# Fitting a nanobody to a Paenibacillus WYL domain

A site built largely of strands poses a mixed chemical problem. On this WYL domain-containing protein from Paenibacillus, tyrosine rings and small greasy side chains lie among arginines and polar groups. A nanobody must cover the greasy patches without burying polar atoms that then lack a partner.

All structures and effects described here came from computation, not from experiment.

Target sequence: MEAWMQKYKGSMVELIYSDGAERFTKRVVRILSVHGSYVLAYCTERRAVRSFALGGILAYQPLRGRGA

Starting nanobody: QVQLQESGGGLVQPGGSLRLSCAASGLTSSIFAMGWFRQAPGKEREFVAMIMRRDPVTDYADSVKGRFTISRDNGKNTVYLQMDSLKPEDTAVYYCAATSSIDPDFDDPSDYDSWGQGTQVTVSS

Folding the sequences together gives this model.
Amino acid sequence: MEAWMQKYKGSMVELIYSDGAERFTKRVVRILSVHGSYVLAYCTERRAVRSFALGGILAYQPLRGRGA
Amino acid sequence: QVQLQESGGGLVQPGGSLRLSCAASGLTSSIFAMGWFRQAPGKEREFVAMIMRRDPVTDYADSVKGRFTISRDNGKNTVYLQMDSLKPEDTAVYYCAATSSIDPDFDDPSDYDSWGQGTQVTVSS
């Protein structure tokens, strides 16, 4: 996970994130920086920078339409 | 526990400037990010700015972008809010806040677990 996030730093990605309340949300974000326990990303829905705990990221993929 | 103490509030004319300071003490190694919130009479507490303790990441409410600057001393326990081009609508009690959560909503007061007592900023001609 961390290595993938480093690879896609600066790119738009889709995350499935758990907030710990049995709810899962899909987030479209731009990865800003990657740390050992969290990722900083610009969240397009919130129009704000957010911190995403790596332990709460359930799924991740490049935003559709990126090259191969 | 973390304790926060604001200073630097006061009365200023429109277009003027103020610099707020917030000193943190106690278990300051637990701080992930610090921020400023403000509350005008009869209104809910509103996000102003945030800064991460270890990363050079800041963010601002749209209403203050370009006029306010948050900063911190070199890895230390003090954050500052430089407020330029002040307007009457900036009049409020300004609160410093800190969070130990690593995944907070930075603009949500409920995600901050430590708060200062507030400092009054009044912008009036």

Residues are numbered sequentially along each chain, without an antibody numbering scheme. Every replacement was made in the binder, in one of its binding loops (CDR1, CDR2 and CDR3). The starting design, which could not be placed reliably on the target, served as the first running best.

## 1. I102V

Under the I102V variant, interaction with the target was predicted to be disfavoured. Valine kept the branched shape of the binder's Ile102, in CDR3, with one carbon fewer. Neither design had a dependable binding position, so no contact could explain the difference, and isoleucine stayed.

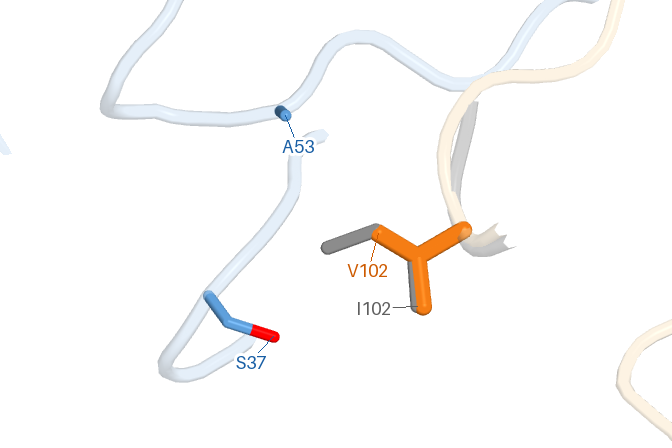
I102V near target Ser37 and Ala53, with the old side chain gray, the new one orange and target residues blue. These views use one predicted model apiece and draw its polar contacts as dashes; the text follows the consensus of the predictions, so the two can differ.

## 2. D103F, P104N and D105Y

Of the two, the running best and the variant with D103F, P104N and D105Y, the better predicted binder was the running best. The design traded two CDR3 acids for aromatic rings and a rigid proline for a flexible, polar asparagine. Its placement remained uncertain, and the loss could not be assigned to any one replacement.

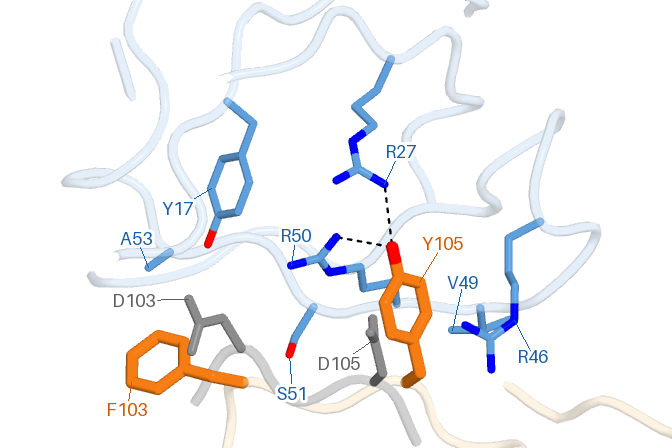
D103F and D105Y, with target residues including Tyr17, Arg46 and Arg50.

## 3. M52L

Judged against the running best, the M52L variant's predicted hold on the target was looser. Leucine is about as greasy as the binder's Met52, in CDR2, but branched and less adaptable. Shape may have mattered, though neither design offered trustworthy contacts to show it. Methionine was kept.

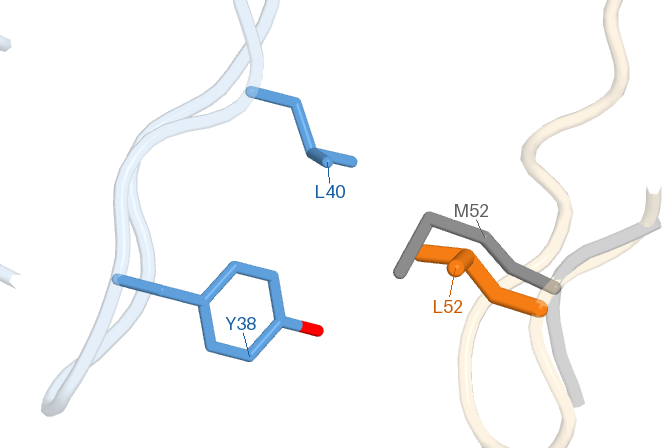
M52L beside target Tyr38 and Leu40.

## 4. D55N, D103S and D105N

The thing to know about D55N, D103S and D105N is that together they weakened the predicted interaction. They removed one negative charge from CDR2 and two from CDR3 while keeping those positions polar. This brought no settled binding position, and the set was dropped.

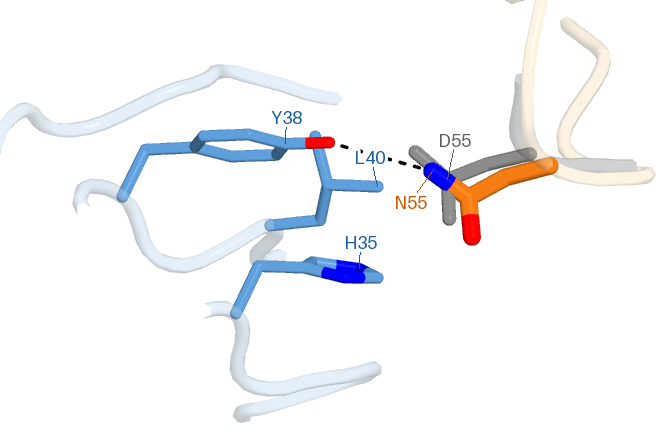
D55N near target His35, Tyr38 and Leu40.

## 5. D107R

Provided D107R was present, the binder's hold on the target was predicted to tighten. The complex now took on a credible arrangement, with the binder's Arg107, in CDR3, resting against target Ala48.

Arginine's long side chain may have reached a surface that aspartate could not. Simple charge attraction was a poor explanation, since the new contact was with an uncharged residue in an arginine-rich stretch of the target. This design became the running best.

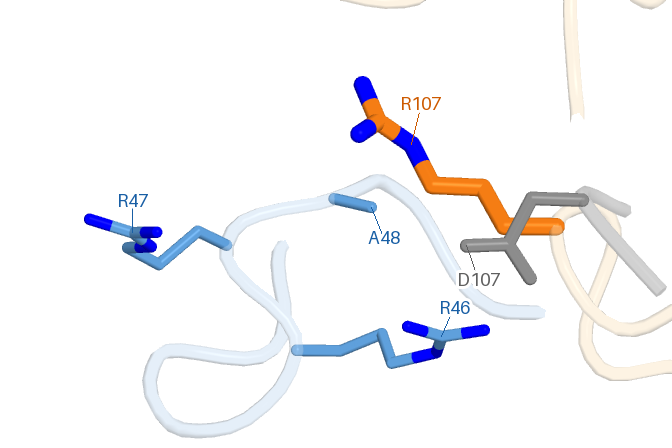
D107R beside target Arg46, Arg47 and Ala48.

## 6. F32L

Here F32L sharply lowered predicted binding. The binder's Phe32, in CDR1, had lain against target Tyr38 and Ser51, whereas the leucine variant could no longer be placed reliably. A broad, flat ring probably covered this patch better than a smaller branched chain, and phenylalanine stayed.

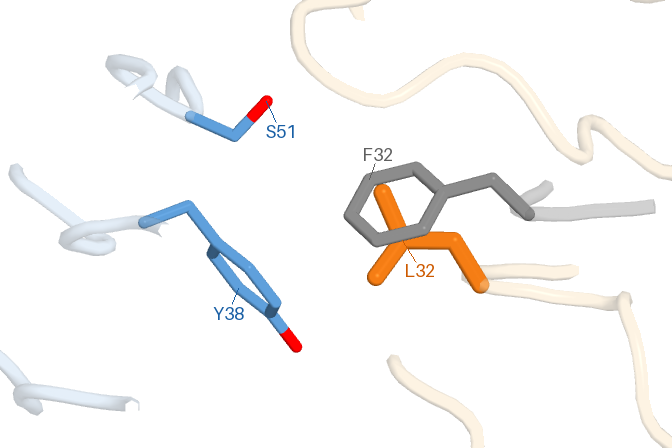
F32L with target Tyr38 and Ser51.

## 7. D59M

Under the D59M variant, the modelled interaction was strongly disfavoured. The binder's Asp59, in CDR2, had only grazed target Ala48 and Val49. A greasy methionine might have seemed a natural match for them, yet the binding position became uncertain. Such light contact did not explain so large a loss, and aspartate was retained.

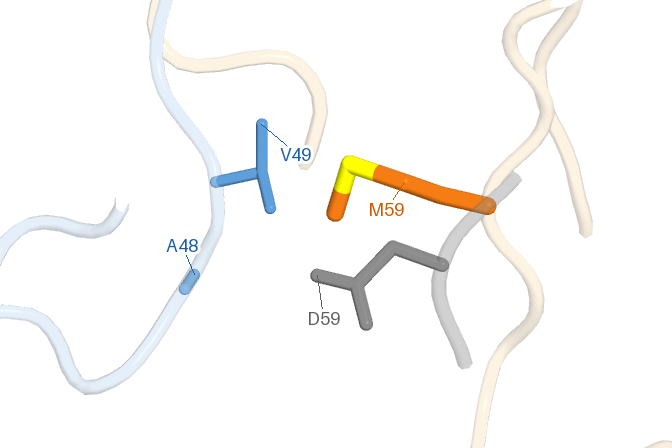
D59M near target Ala48 and Val49.

## 8. D55I, F106T and R107Q

Between the running best and the variant with D55I, F106T and R107Q, the better predicted binder was by far the running best. In that design, the binder's Asp55 had hydrogen-bonded to target Tyr38, its Phe106 had covered target Val49, Arg50 and Ser51, and its Arg107 had met target Ala48.

The variant had no dependable placement. Shrinking a large ring to threonine was a plausible cost, but the three effects could not be separated.

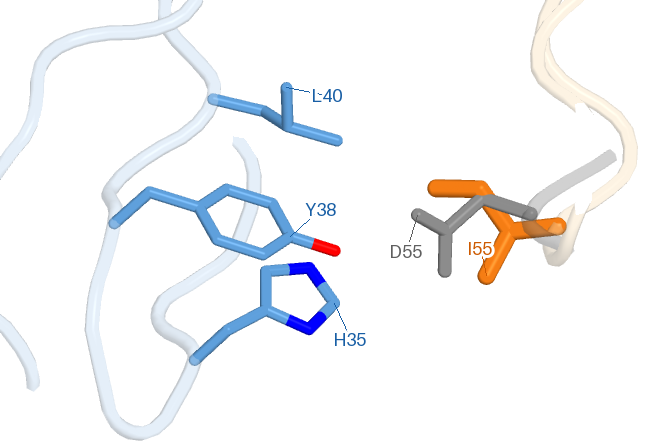
D55I laid onto the earlier design's pose, near target His35, Tyr38 and Leu40.

## 9. R107K

Judged against the running best, the R107K variant's computed hold was looser. Lysine preserved the positive charge, but the arrangement in which the binder's Arg107 met target Ala48 became doubtful. Charge alone therefore seemed insufficient, and arginine's reach or flat guanidinium tip may have mattered. Arginine stayed.

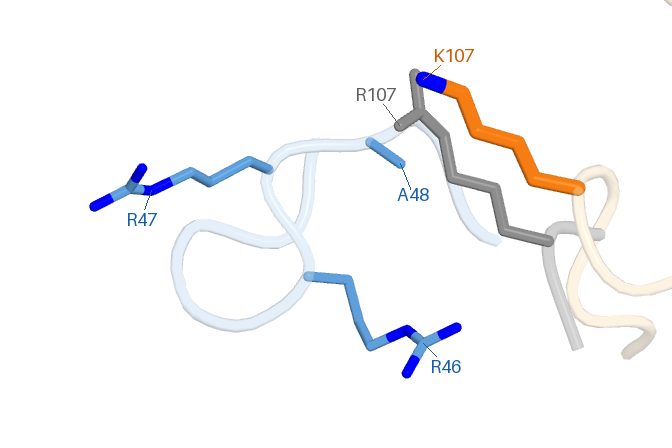
R107K beside target Arg46, Arg47 and Ala48.

## 10. D59G, D103F and P104V

Together, D59G, D103F and P104V greatly weakened the predicted interaction. The binder's Asp103 had hydrogen-bonded to target Tyr17 and leaned on target Phe52 and Ala53. Its Pro104 had made a backbone hydrogen bond to target Arg50, while its Asp59 had brushed target Ala48 and Val49.

The variant could not be positioned with confidence. Phenylalanine could not reproduce the acid's hydrogen bond, but the glycine and valine might also have altered their loops. All three were discarded.

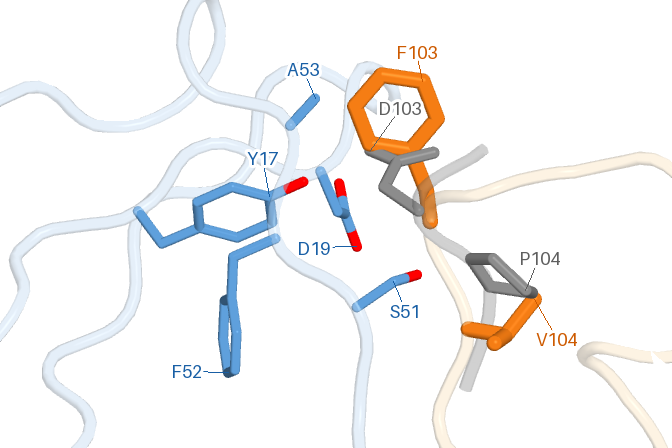
D103F and P104V, with target residues including Tyr17, Ser51 and Phe52.

## 11. D55Y

With D55Y present, the binder's hold was predicted to loosen greatly. The binder's Asp55 had hydrogen-bonded to target Tyr38, and with tyrosine in its place no reliable arrangement emerged. Tyrosine can form hydrogen bonds too, but its large ring may have been too bulky here. The running best stood.

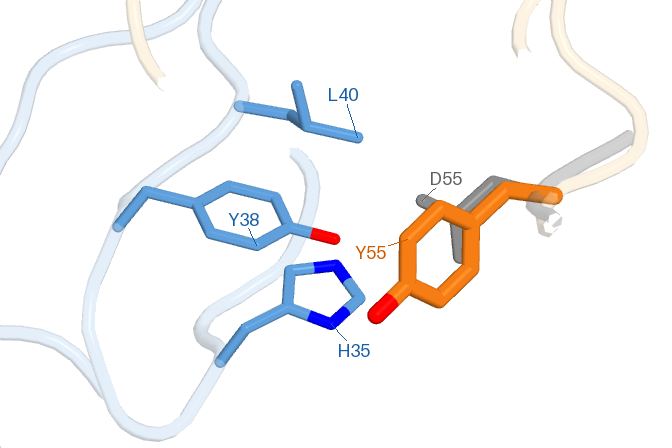
D55Y laid onto the earlier design's pose, near target His35, Tyr38 and Leu40.

## 12. D103W

Here D103W lowered predicted binding by a wide margin. The binder's Asp103 had bonded to target Tyr17 while fitting against target Phe52 and Ala53; the tryptophan variant had no secure placement. Aromatic neighbours evidently did not guarantee room for another ring. Added bulk, loss of the acid or both may have been responsible, and aspartate stayed.

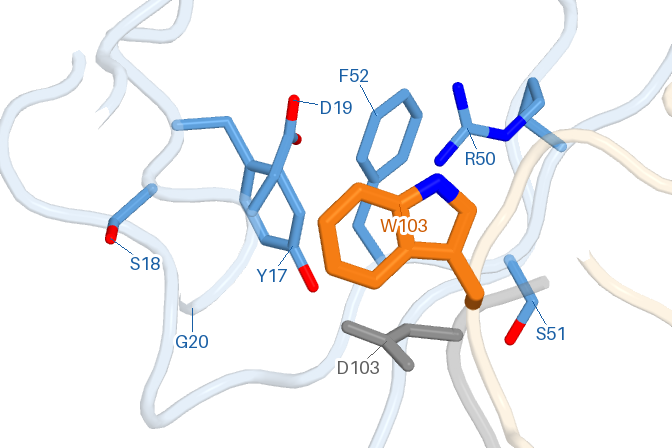
D103W laid onto the earlier design's pose, with target residues including Tyr17, Arg50 and Phe52.

## 13. M52L, D55V and D103S

Under the variant with M52L, D55V and D103S, the predicted interaction was strongly disfavoured. The binder's Met52 had nestled against target Tyr38 and Leu40, while its Asp55 and Asp103 had hydrogen-bonded to target Tyr38 and Tyr17, respectively. With all three replaced, the placement became unreliable. This design alone could not apportion the loss, and it was set aside.

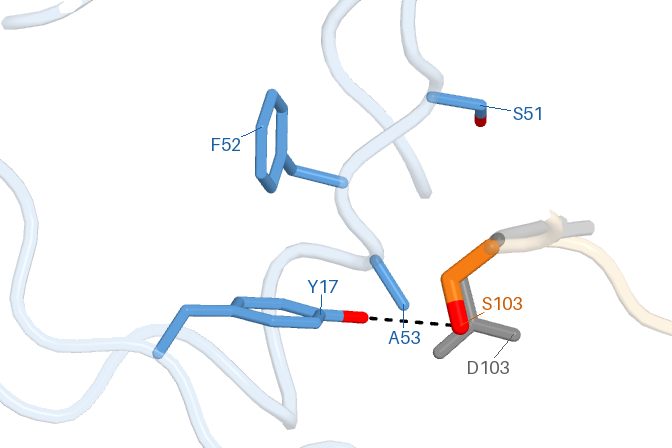
D103S with target Tyr17, Ser51, Phe52 and Ala53.

## 14. D55V

Of the running best and the D55V variant, the better predicted binder was the variant, by a wide margin. The binder's Asp55 gave up its hydrogen bond to target Tyr38, and Val55 settled against target His35. A compact, nonpolar side chain may have fitted where tyrosine was too large, without the cost of stripping water from an acid.

This design became the running best. It also suggested that the previous design's loss came from M52L, D103S or the combination, since valine by itself was favoured.

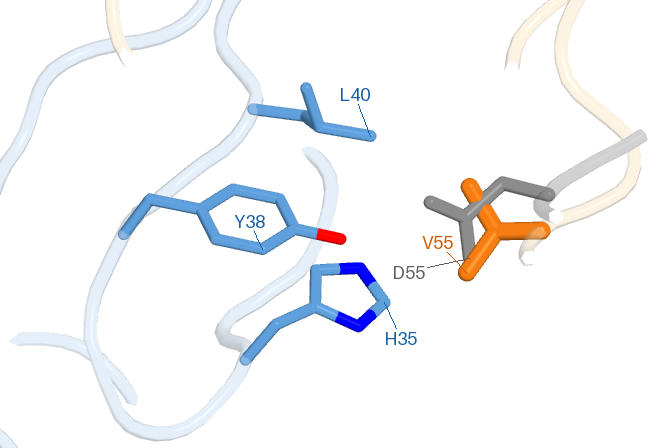
D55V beside target His35, Tyr38 and Leu40.

## 15. V57F, I102V and P104A

Judged against the running best, the variant with V57F, I102V and P104A had a firmer predicted hold. In CDR2, the binder's Val57 had touched target Leu40, whereas Phe57 lay against target Val49. In CDR3, Val102 exchanged isoleucine's contact with target Ser37 for one with Tyr38, keeping both the contact with target Ala53 and the backbone hydrogen bond to target Ser51.

The binder's Pro104 had made a backbone hydrogen bond to target Arg50. Ala104 instead bonded to target Ser51, including backbone to backbone. Unlike proline, alanine has a backbone NH to donate, which may have helped the loop pair with this strand.

Nearby, the binder's Asp103 gained a salt bridge with target Arg50 and left target Phe52 and Ala53, while the binder's Asp105 lost contact with that arginine. All three replacements entered the running best, but none could be credited alone; I102V by itself had been disfavoured in the starting design.

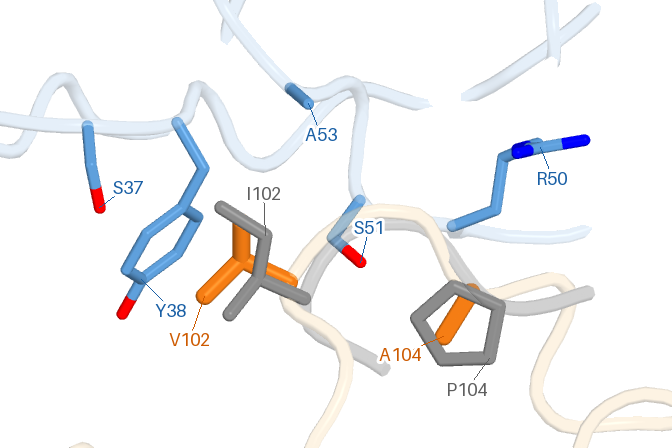
I102V and P104A, with target residues including Tyr38, Arg50 and Ser51.

## 16. M52Q

The thing to know about M52Q is that it greatly weakened the modelled interaction. The binder's Met52 had rested on target Tyr38 and Leu40, and glutamine left the binding position in doubt. Although similar in length, glutamine ends in a polar amide, probably ill suited to that greasy patch. With leucine also disfavoured earlier, the position seemed to need both flexibility and nonpolar character. Methionine stayed.

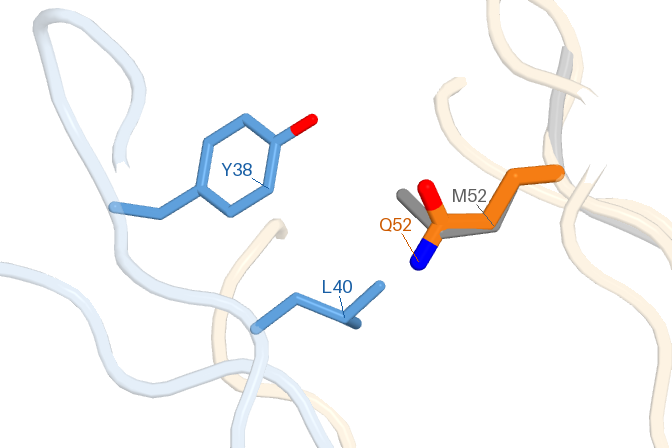
M52Q laid onto the earlier design's pose, beside target Tyr38 and Leu40.

## 17. A104L

Provided A104L was present, the binder's hold was expected to loosen. The binder's Leu104 preserved alanine's backbone hydrogen bonding to target Ser51, and its Phe106 even gained contact with target Val49. The contacts thus did not explain the decline, though the larger side chain made no new contact of its own. Alanine was kept.

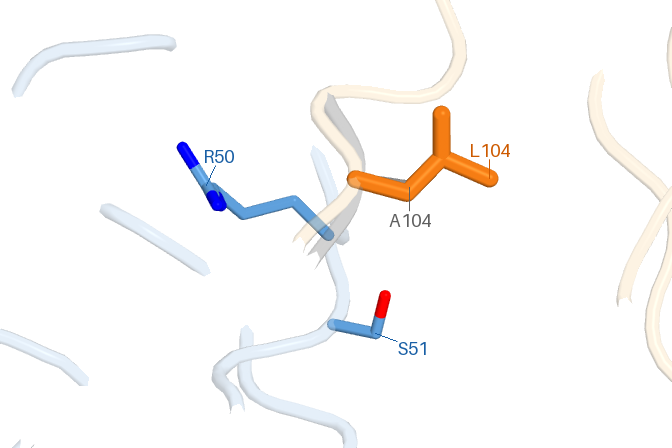
A104L beside target Arg50 and Ser51.

## 18. D59I

Here D59I markedly lowered predicted binding. The binder's Asp59 had only skimmed target Ala48, yet isoleucine, like methionine before it, left no dependable placement. The acid may have supported its own loop or complemented the target's positive charge at a distance, but the contacts established neither. Aspartate remained.

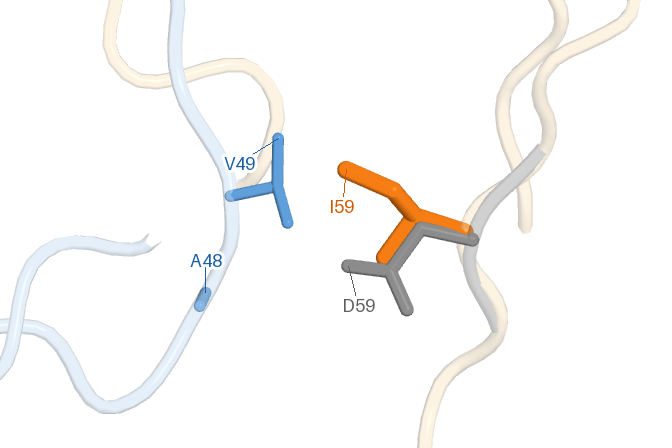
D59I laid onto the earlier design's pose, near target Ala48 and Val49.

## 19. F32L

Under the F32L variant, now built on the later running best, the predicted interaction was again strongly disfavoured. This time the complex stayed interpretable: the binder's Leu32 still touched target Tyr38 but no longer reached target Ser51.

The binder's Met52 also lost target Tyr38, and its Asp105 lost contact with target Arg46. New backbone hydrogen bonds, from binder Val102 to target Ala53 and binder Asp103 to target Ser51, did not compensate. The ring therefore seemed to help seat neighbouring loops as well, and it was retained.

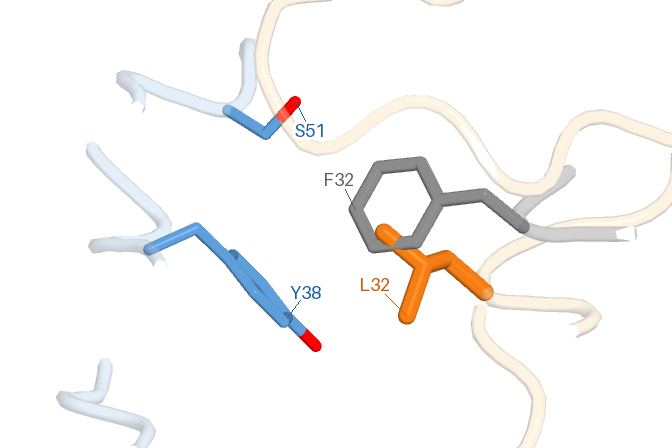
F32L with target Tyr38 and Ser51.

## What this target wants from a binder

The best design overall was design 15, carrying D55V, V57F, I102V, P104A and D107R. It was predicted to bind far better than the start, although its modelled interface was only moderately certain.

Final nanobody: QVQLQESGGGLVQPGGSLRLSCAASGLTSSIFAMGWFRQAPGKEREFVAMIMRRVPFTDYADSVKGRFTISRDNGKNTVYLQMDSLKPEDTAVYYCAATSSVDADFRDPSDYDSWGQGTQVTVSS

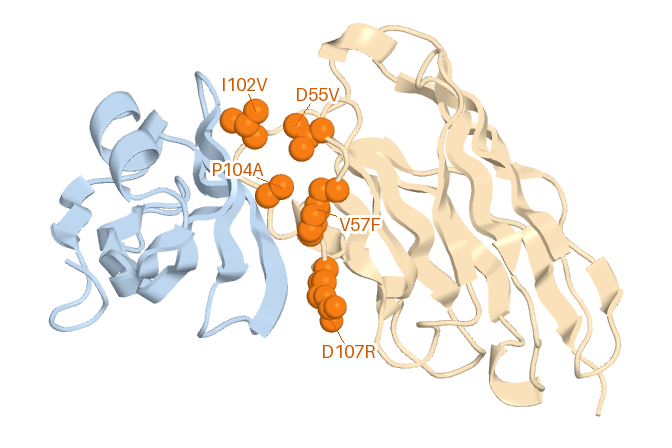
The whole final complex, with the target pale blue, the binder pale orange and side chains that differ from the start as orange spheres.

The predictions favoured closely fitted nonpolar side chains in the binder's CDR1 and CDR2: the ring of Phe32 over target Tyr38 and Ser51, flexible Met52 over target Tyr38 and Leu40, and compact Val55 against target His35. Binder Phe57, on target Val49, was supported only as part of a group.

In CDR3, they favoured small residues at 102 and 104, introduced together, with backbones bonded to target Ser51. Binder Asp103 paired with target Tyr17 and Arg50, and binder Asp105 formed a salt bridge with target Arg46. Binder Phe106 covered target Leu40, Arg50 and Ser51, while binder Arg107 reached target Ala48. Positions 105 and 106 were never changed alone, so their needs were less certain.

The predictions argued against large rings at binder positions 55 and 103, leucine at 32, 52 or 104, glutamine at 52 and lysine at 107. They also disfavoured greasy replacements for binder Asp59, however little it touched the target.